# Editing a nanobody against the molybdopterin synthase sulfur carrier subunit

The target is the molybdopterin synthase sulfur carrier subunit from the Bacteroidota/Chlorobiota group.

Target sequence: MKITLRLFSVARDLAGFREQTMEIPAGSRAANILEILQDRNPKFAEWQHAVRIAVNQEYVSNDHPLHDGDDVAVIPPVSGG

Starting nanobody, numbered sequentially along the chain: QVQLQESGGGLVQPGGSLRLSCTASESILTLSRVGWYRQISGKERELVARIFRKGGITDYSDSVKGRFTITRDNTKNTVYLQMNSLKRGDTAVYYCNAFQIRDNVVSFIWGQGTQVTVSS

The two are predicted to dock like this:
């Protein structure tokens, strides 16, 4: 299935891209996005508990199932980290 | 296509030790993360330990922290799980799993599993 991954602020800087289409396995969940980001930059491990995921403009839990065509936003913490 | 082969399972007494091995058919440097999951009879698979390619970061479930250690040997394309102070509750089928990213395509790769039985 295909998703669009959008990164903001420090998450964009750490990953080195703003937006990217990705093909991911069926049954993937929001938490799997955090694993993808950690592959790009290990510093995401420091943020994994503070980063929030929004799917189709709604904040979701890490257990939220992803579906084909989802627009996934990765939002870093605002409190300075 | 990357394949994963587990070995090292068996029967051990409580308090004993085992070392599991997961050998990849390609260099483990092509895998973003390699991990061990287990399935206790009647339950869903659960994470035991994982090691990420970049930074060498390791992560353990609370139930095994301090007793299990995950390591990798890049020259042998193998990830090890050293299991110490084994308990009856550790009895499960242990699976190796890898997370691979190629050209923005993500794949999960599973081994066939190895049985670990902790019994007196």
């Amino acid at each position: 299935m295909k998703i669009t991954l959008r990164l903001f602020s420090v998450a964009r800087d750490l990953a080195g891209f703003r937006e990217q289409t990705m093909e991911i396995p069926a049954g993937s969940r929001a938490a799997n996005i955090l694993e993808i980001l950690q592959d790009r930059n290990p510093k995401f491990a420091e943020w994994q508990h503070a980063v929030r995921i929004a799917v189709n403009q709604e904040y979701v839990s890490n257990d939220h199932p992803l579906h084909d065509g989802d627009d996934v936003a990765v939002i870093p913490p605002v409190s300075g980290g | 296509q990357v394949q994963l082969q587990e070995s090292g399972g068996g029967l051990v007494q409580p308090g004993g030790s085992l070392r599991l091995s997961c050998t990849a058919s390609e260099s483990i440097l092509t895998l973003s993360r390699v991990g061990w999951y287990r399935q206790i009879s009647g339950k869903e698979r659960e994470l035991v330990a994982r090691i990420f390619r970049k930074g060498g970061i390791t992560d353990y479930s609370d139930s095994v922290k301090g007793r299990f250690t995950i390591t990798r040997d890049n020259t042998k394309n193998t990830v090890y799980l050293q299991m110490n102070s084994l308990k009856r509750g550790d009895t499960a089928v242990y699976y190796c799993n890898a997370f691979q990213i190629r050209d923005n395509v993500v794949s999960f790769i599973w081994g066939q599993g190895t049985q670990v039985t902790v019994s007196s």

All structures and effects on binding described here are computed predictions, not laboratory measurements.

## CDR2 and CDR3 against the target's helix and strand

The first design makes the edit F52N in the binder's CDR2, where Phe52 rests against target Gln38. The edit is predicted to be damaging and is dropped. The variant cannot be placed reliably on the target, so its contacts are unknown. A small polar amide may be a poor substitute for the ring's broad surface.

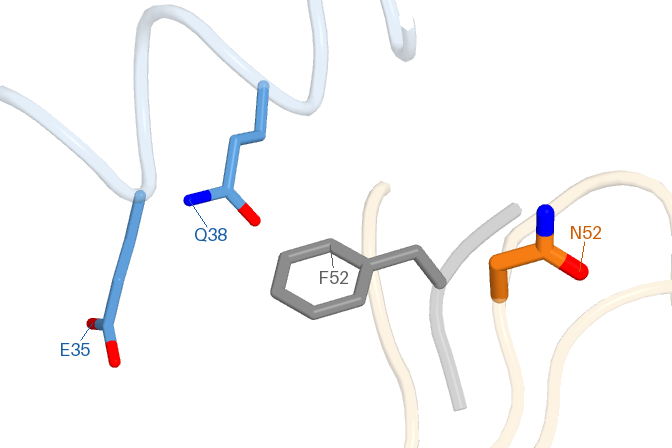
F52N beside target Glu35 and Gln38, with the old side chain in gray, the new one in orange and target residues in blue. Dashes in these pictures mark polar contacts in a single prediction; the text counts only contacts that most of the models share.

N104F changes a CDR3 asparagine that touches target Gln20 and Met22, hydrogen-bonds to Arg40 and pairs its backbone with that of Glu23. It is predicted to be neutral, so the starting design stays. Phe104 loses the bond to Arg40 but keeps the rest, while binder Phe99 trades target Ile36 for Asn32. The backbone pairing may matter more here than the side chain does.

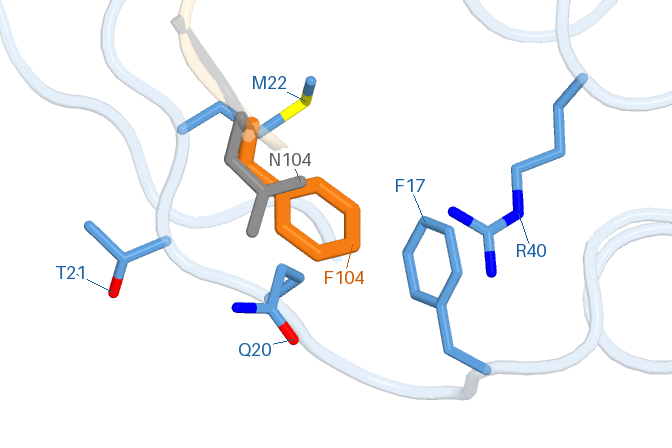
N104F with target Phe17, Gln20, Thr21, Met22 and Arg40.

In CDR2, I57L moves the branch point of a side chain that leans on target Pro42. The edit is predicted to be tolerated, with no clear gain, and is not kept. Leu57 only grazes target Gln38, Pro42 and Ala45, which suggests that a close fit at this spot contributes little.

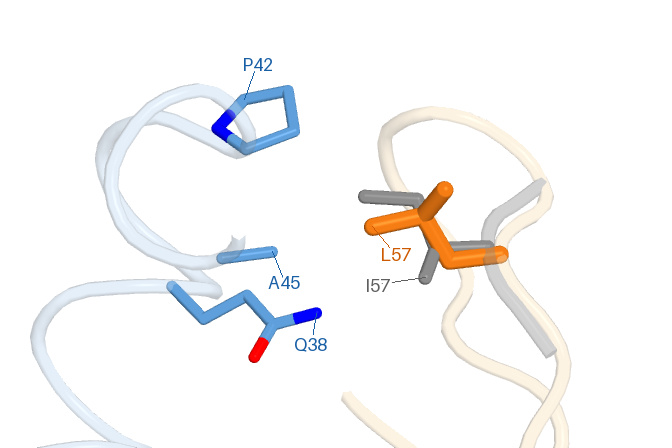
I57L with target Gln38, Pro42 and Ala45.

## The helix face around target Asp39 and Glu35

S32A removes the hydroxyl from a CDR1 serine that touches target Asp39 and hydrogen-bonds to it. This design comes out ahead in the prediction and becomes the best design so far. Ala32 still sits against Asp39 without the bond, and binder Phe99 gains contact with target Asn32. A hydroxyl must shed water to enter an interface, and this hydrogen bond may not have repaid that cost.

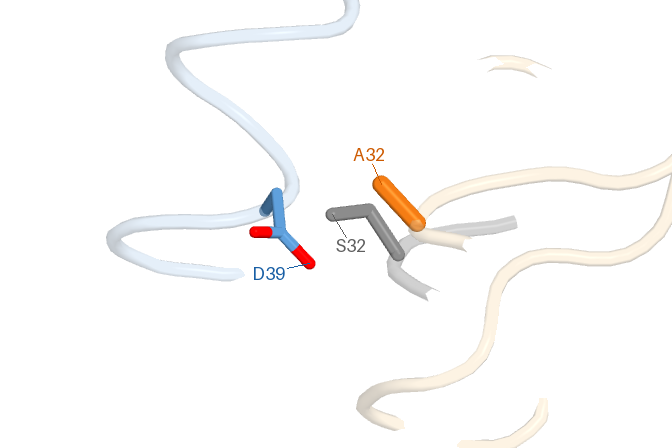
S32A with target Asp39.

On that background, F99L replaces a CDR3 ring lying across target Asn32, Glu35 and Ile36. The result is predicted to bind more tightly, and the edit is carried forward. Leu99 touches only Glu35, but binder Arg33 now lies against that glutamate as well as forming a salt bridge with it. A less bulky, nonaromatic side chain may let the charged pair settle together.

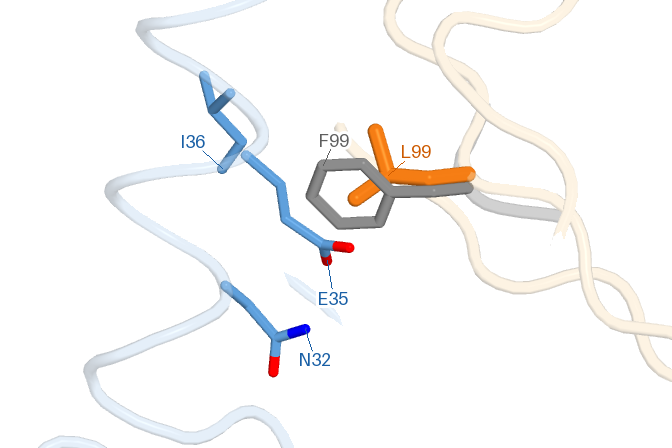
F99L with target Asn32, Glu35 and Ile36.

## The target's strand edge and the acidic patch beside it

V106I enlarges a CDR3 valine that pairs its backbone with target Glu23 and nestles against Ile24, Pro25 and Ile36. The prediction puts it behind the best design so far, and valine stays. Ile106 keeps those contacts and reaches target Met22, but binder Val105 loses its contact with Glu23. The extra carbon may nudge this stretch of the loop out of position.

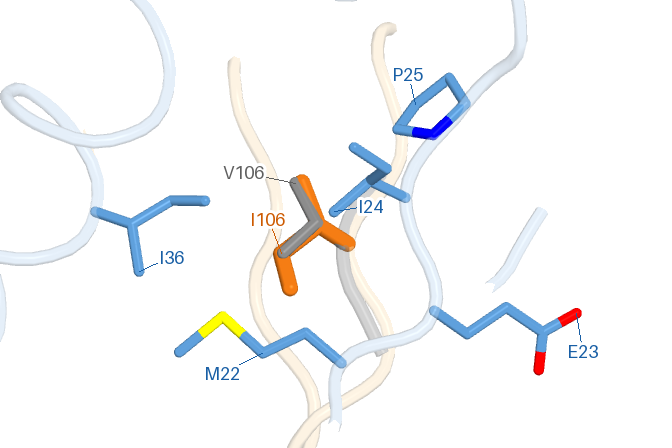
V106I with target Met22, Glu23, Ile24, Pro25 and Ile36.

The next design combines K54Q and N104T. In the best design so far, CDR2 Lys54 touches target Asp39 and Pro42 and hydrogen-bonds to the Asp39 backbone, while CDR3 Asn104 touches target Gln20 and pairs with the Glu23 backbone. Together the edits are predicted to be beneficial, and both are kept. Gln54 and Thr104 make the same contacts as their predecessors, and binder Arg33 lies less closely against target Glu35. The contacts do not explain the gain, and neither edit can be credited alone.

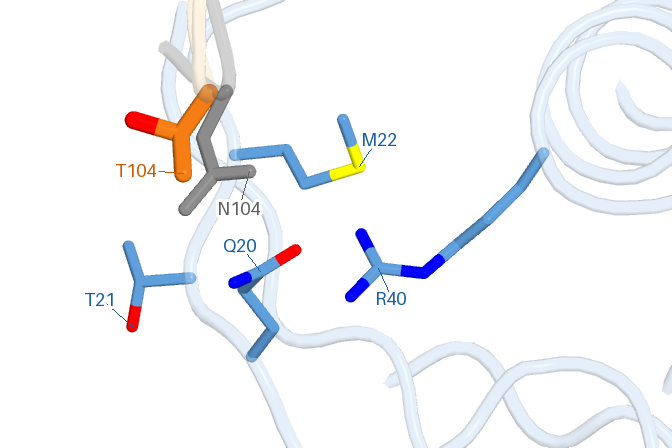
N104T with target Gln20, Thr21, Met22 and Arg40.

R33Y and Q54V come together. CDR1 Arg33 forms a salt bridge with target Glu35, and binder Gln54 touches target Asp39 and Pro42 while bonding to the Asp39 backbone. The pair is predicted to be strongly deleterious and is discarded. Tyr33 touches Glu35 and hydrogen-bonds to it, while Val54 keeps its neighbors but loses the hydrogen bond. Binder Arg50 gains close contact with Glu35 as Phe52 loses it. The missing charge, the missing bond or both could be responsible.

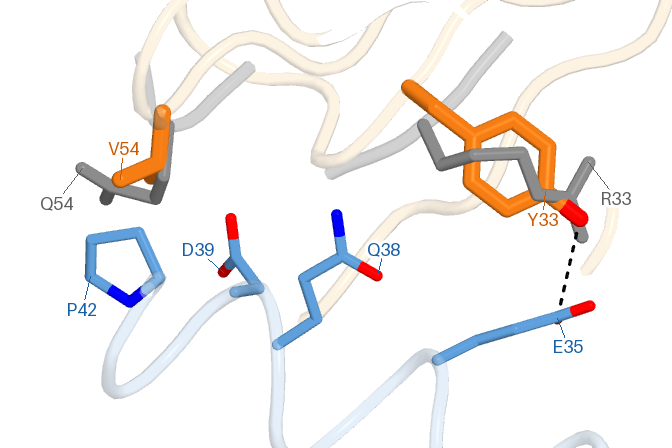
R33Y and Q54V with target Glu35, Gln38, Asp39 and Pro42.

V106T swaps a methyl for a hydroxyl on the binder valine that faces target Ile24, Pro25 and Ile36. This design comes out far behind in the prediction and is dropped. Thr106 retains all the valine's contacts, including the backbone bond to target Glu23. Since the shape hardly changes, the likely cost is burying a polar group among nonpolar side chains.

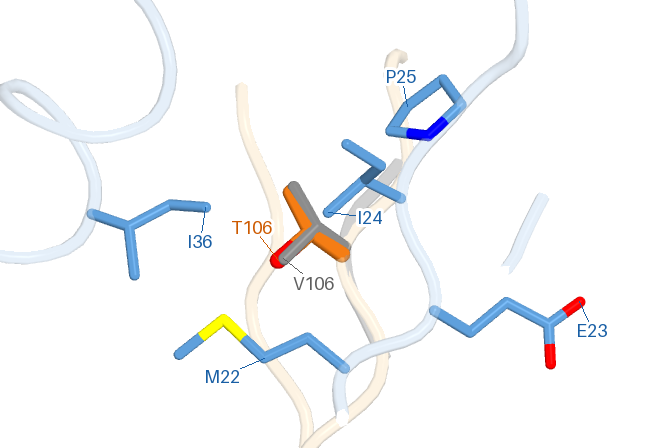
V106T with target Met22, Glu23, Ile24, Pro25 and Ile36.

Next door, V105S alters a binder valine that rests on target Glu23. The variant is predicted to bind more weakly, so Val105 remains. Ser105 makes only glancing contact with Glu23. Valine probably offers more surface, and its branched side chain may favor the extended backbone that pairs with the target's strand.

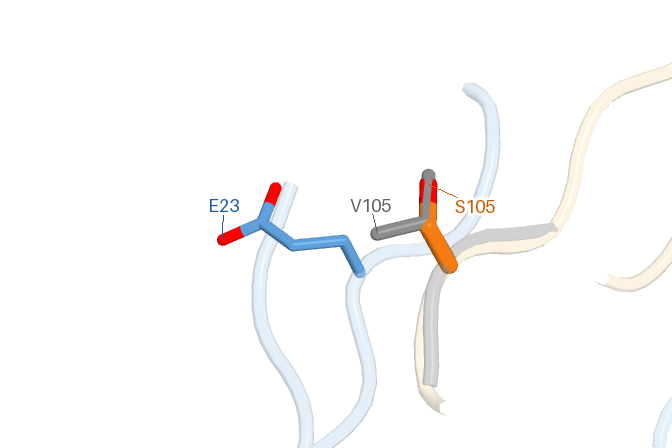
V105S with target Glu23.

## Around target Glu35 and Pro25

R33K exchanges one positive side chain for another where binder Arg33 forms its salt bridge with target Glu35. The edit is predicted to be deleterious and is not kept. Lys33 preserves the salt bridge and lies against Glu35, so the contacts alone do not explain the loss. Arginine's longer reach and flat guanidinium group may give a better bonding geometry.

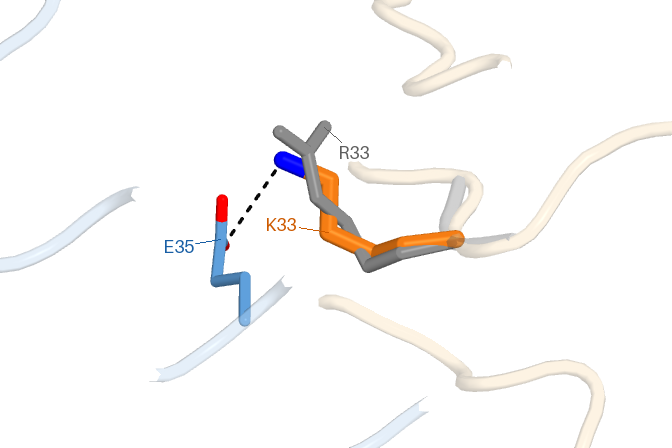
R33K with target Glu35.

L99H and F108L both fall in CDR3, where Leu99 touches target Glu35 and Phe108 covers target Pro25 and Asn32. The combination is predicted to be severely damaging, and neither edit is retained. No dependable binding arrangement emerges, so there are no new contacts to read. A polar ring at 99 or the loss of aromatic surface at 108 could each hurt, and this design cannot separate them.

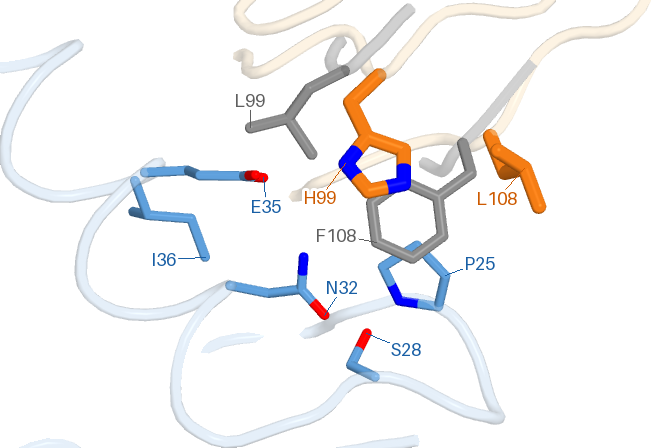
L99H and F108L with target Pro25, Ser28, Asn32, Glu35 and Ile36.

R33H puts an imidazole in place of the binder arginine paired with target Glu35. The prediction places it behind the best design so far, and Arg33 stays. His33 makes a hydrogen bond to Glu35 instead of a salt bridge, and binder Leu99 loses contact with that residue. Taken with the lysine result, this suggests that the position needs arginine's shape as well as its charge.

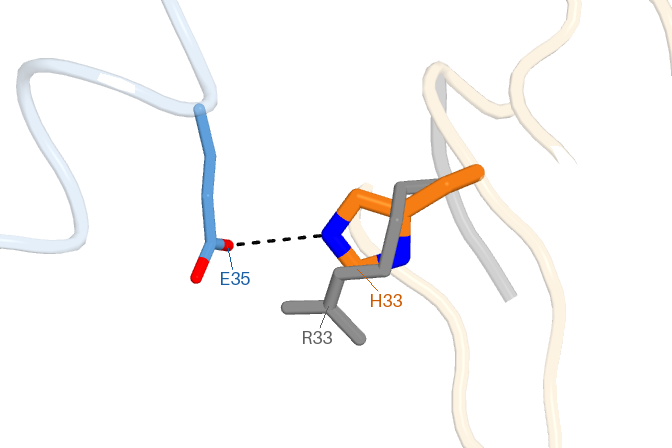
R33H with target Glu35.

L99M replaces the branched binder leucine, which touches only target Glu35, with an unbranched chain. The edit is predicted to be advantageous and joins the best design so far. Met99 reaches target Ile36 as well as Glu35, and binder Arg33 and Arg50 both gain close contact with the glutamate. Flexible methionine may fill this space more fully than leucine without the rigid bulk of phenylalanine.

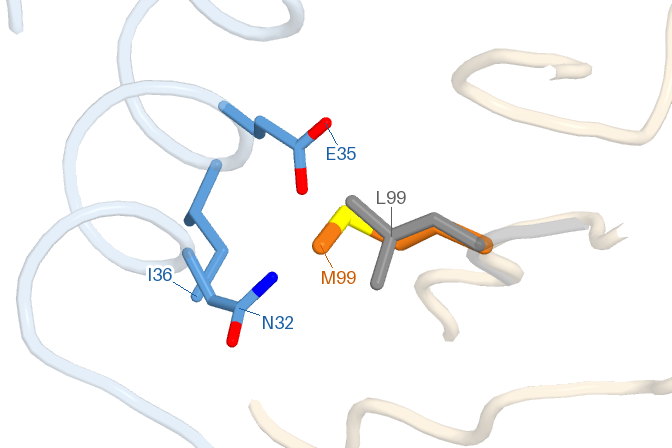
L99M with target Asn32, Glu35 and Ile36.

F108D puts a carboxylate where the binder's ring lies over target Pro25 and Asn32. This design is predicted to bind much more weakly and is set aside. Asp108 touches only Pro25. Farther away, binder Arg50 loosens against target Glu35, and binder Ile57 leaves target Ala45. A short, charged side chain is probably a poor cover for proline's nonpolar ring, and the target's acidic helix may also repel it.

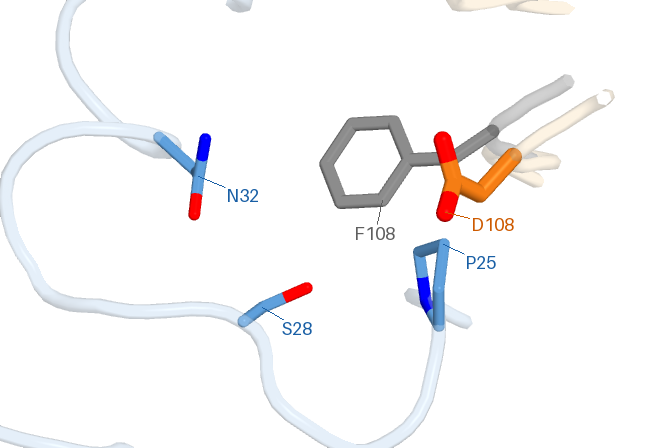
F108D with target Pro25, Ser28 and Asn32.

## CDR1 and CDR2 along the target's helix

R33L and R53Y change binder arginines that form salt bridges with target Glu35 and Asp39, respectively. The design falls far behind in the prediction, so both arginines stay. Its position on the target is too uncertain to assign contacts. Losing positive charge opposite the acidic helix is a plausible cause, though the share of each edit is unknown.

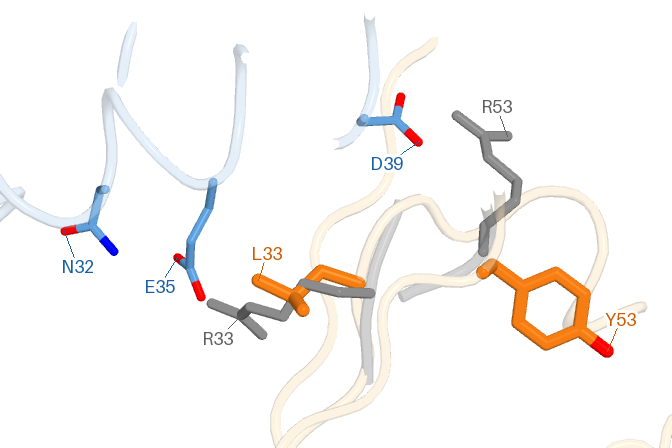
R33L and R53Y laid onto the earlier design's pose, with target Asn32, Glu35 and Asp39.

F52V shortens the CDR2 phenylalanine, which now rests against target Glu35 and Gln38. Weaker binding is predicted, and the edit is dropped. Val52 scarcely reaches Gln38, binder Arg50 fits less closely against Glu35, and binder Ile57 loses target Ala45. Since polar asparagine and nonpolar valine both fall short, the ring's size and flat face probably matter.

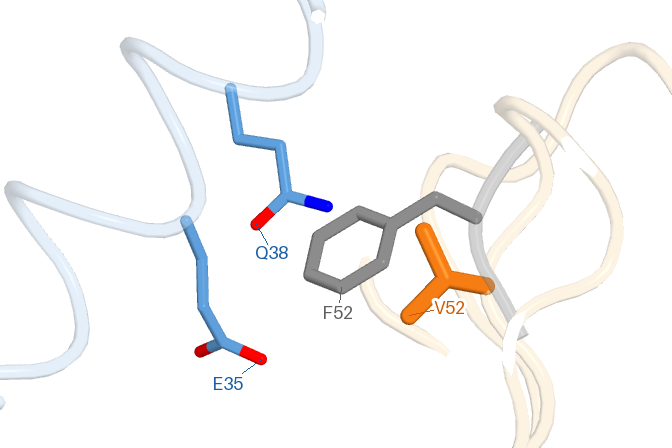
F52V with target Glu35 and Gln38.

## The whole interface

The best design overall carries S32A, K54Q, F99M (by way of leucine) and N104T. It comes out far ahead of the starting nanobody in the prediction, and its interface is modelled with confidence.

Final sequence: QVQLQESGGGLVQPGGSLRLSCTASESILTLARVGWYRQISGKERELVARIFRQGGITDYSDSVKGRFTITRDNTKNTVYLQMNSLKRGDTAVYYCNAMQIRDTVVSFIWGQGTQVTVSS

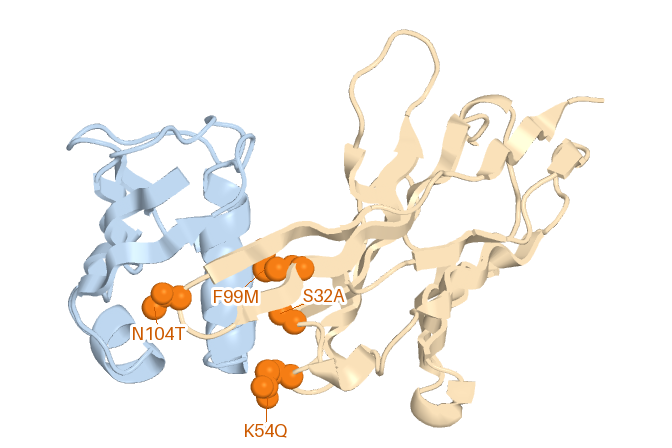
The final complex, with the target in pale blue, the binder in pale orange and side chains that differ from the start as orange spheres.

Along the target's acidic helix, the predictions favor arginines on the binder: Arg33 and Arg50 opposite Glu35, and Arg53 opposite Asp39. The evidence is firmest at 33, where even lysine falls short. Arg53 is changed only in a pair, and Arg50 is untested. Around these salt bridges, the predictions favor alanine over serine at 32, an aromatic ring at 52 and a flexible nonpolar chain at 99, with methionine ahead of leucine and leucine ahead of phenylalanine.

Along the target's strand and adjoining loop, they favor a CDR3 that pairs its backbone with Glu23 through positions 104 and 106, holds valines at 105 and 106, and lays Phe108 over target Pro25. Binder Gln54 and Thr104 are favored as a pair, while leucine at 57 and phenylalanine at 104 make little difference.

The predictions argue against replacing the binder's Arg33, shrinking Phe52, putting serine at 105 or enlarging Val106. Among single edits, they most strongly disfavor a hydroxyl at 106 and a negative charge at 108, where the target presents nonpolar surface.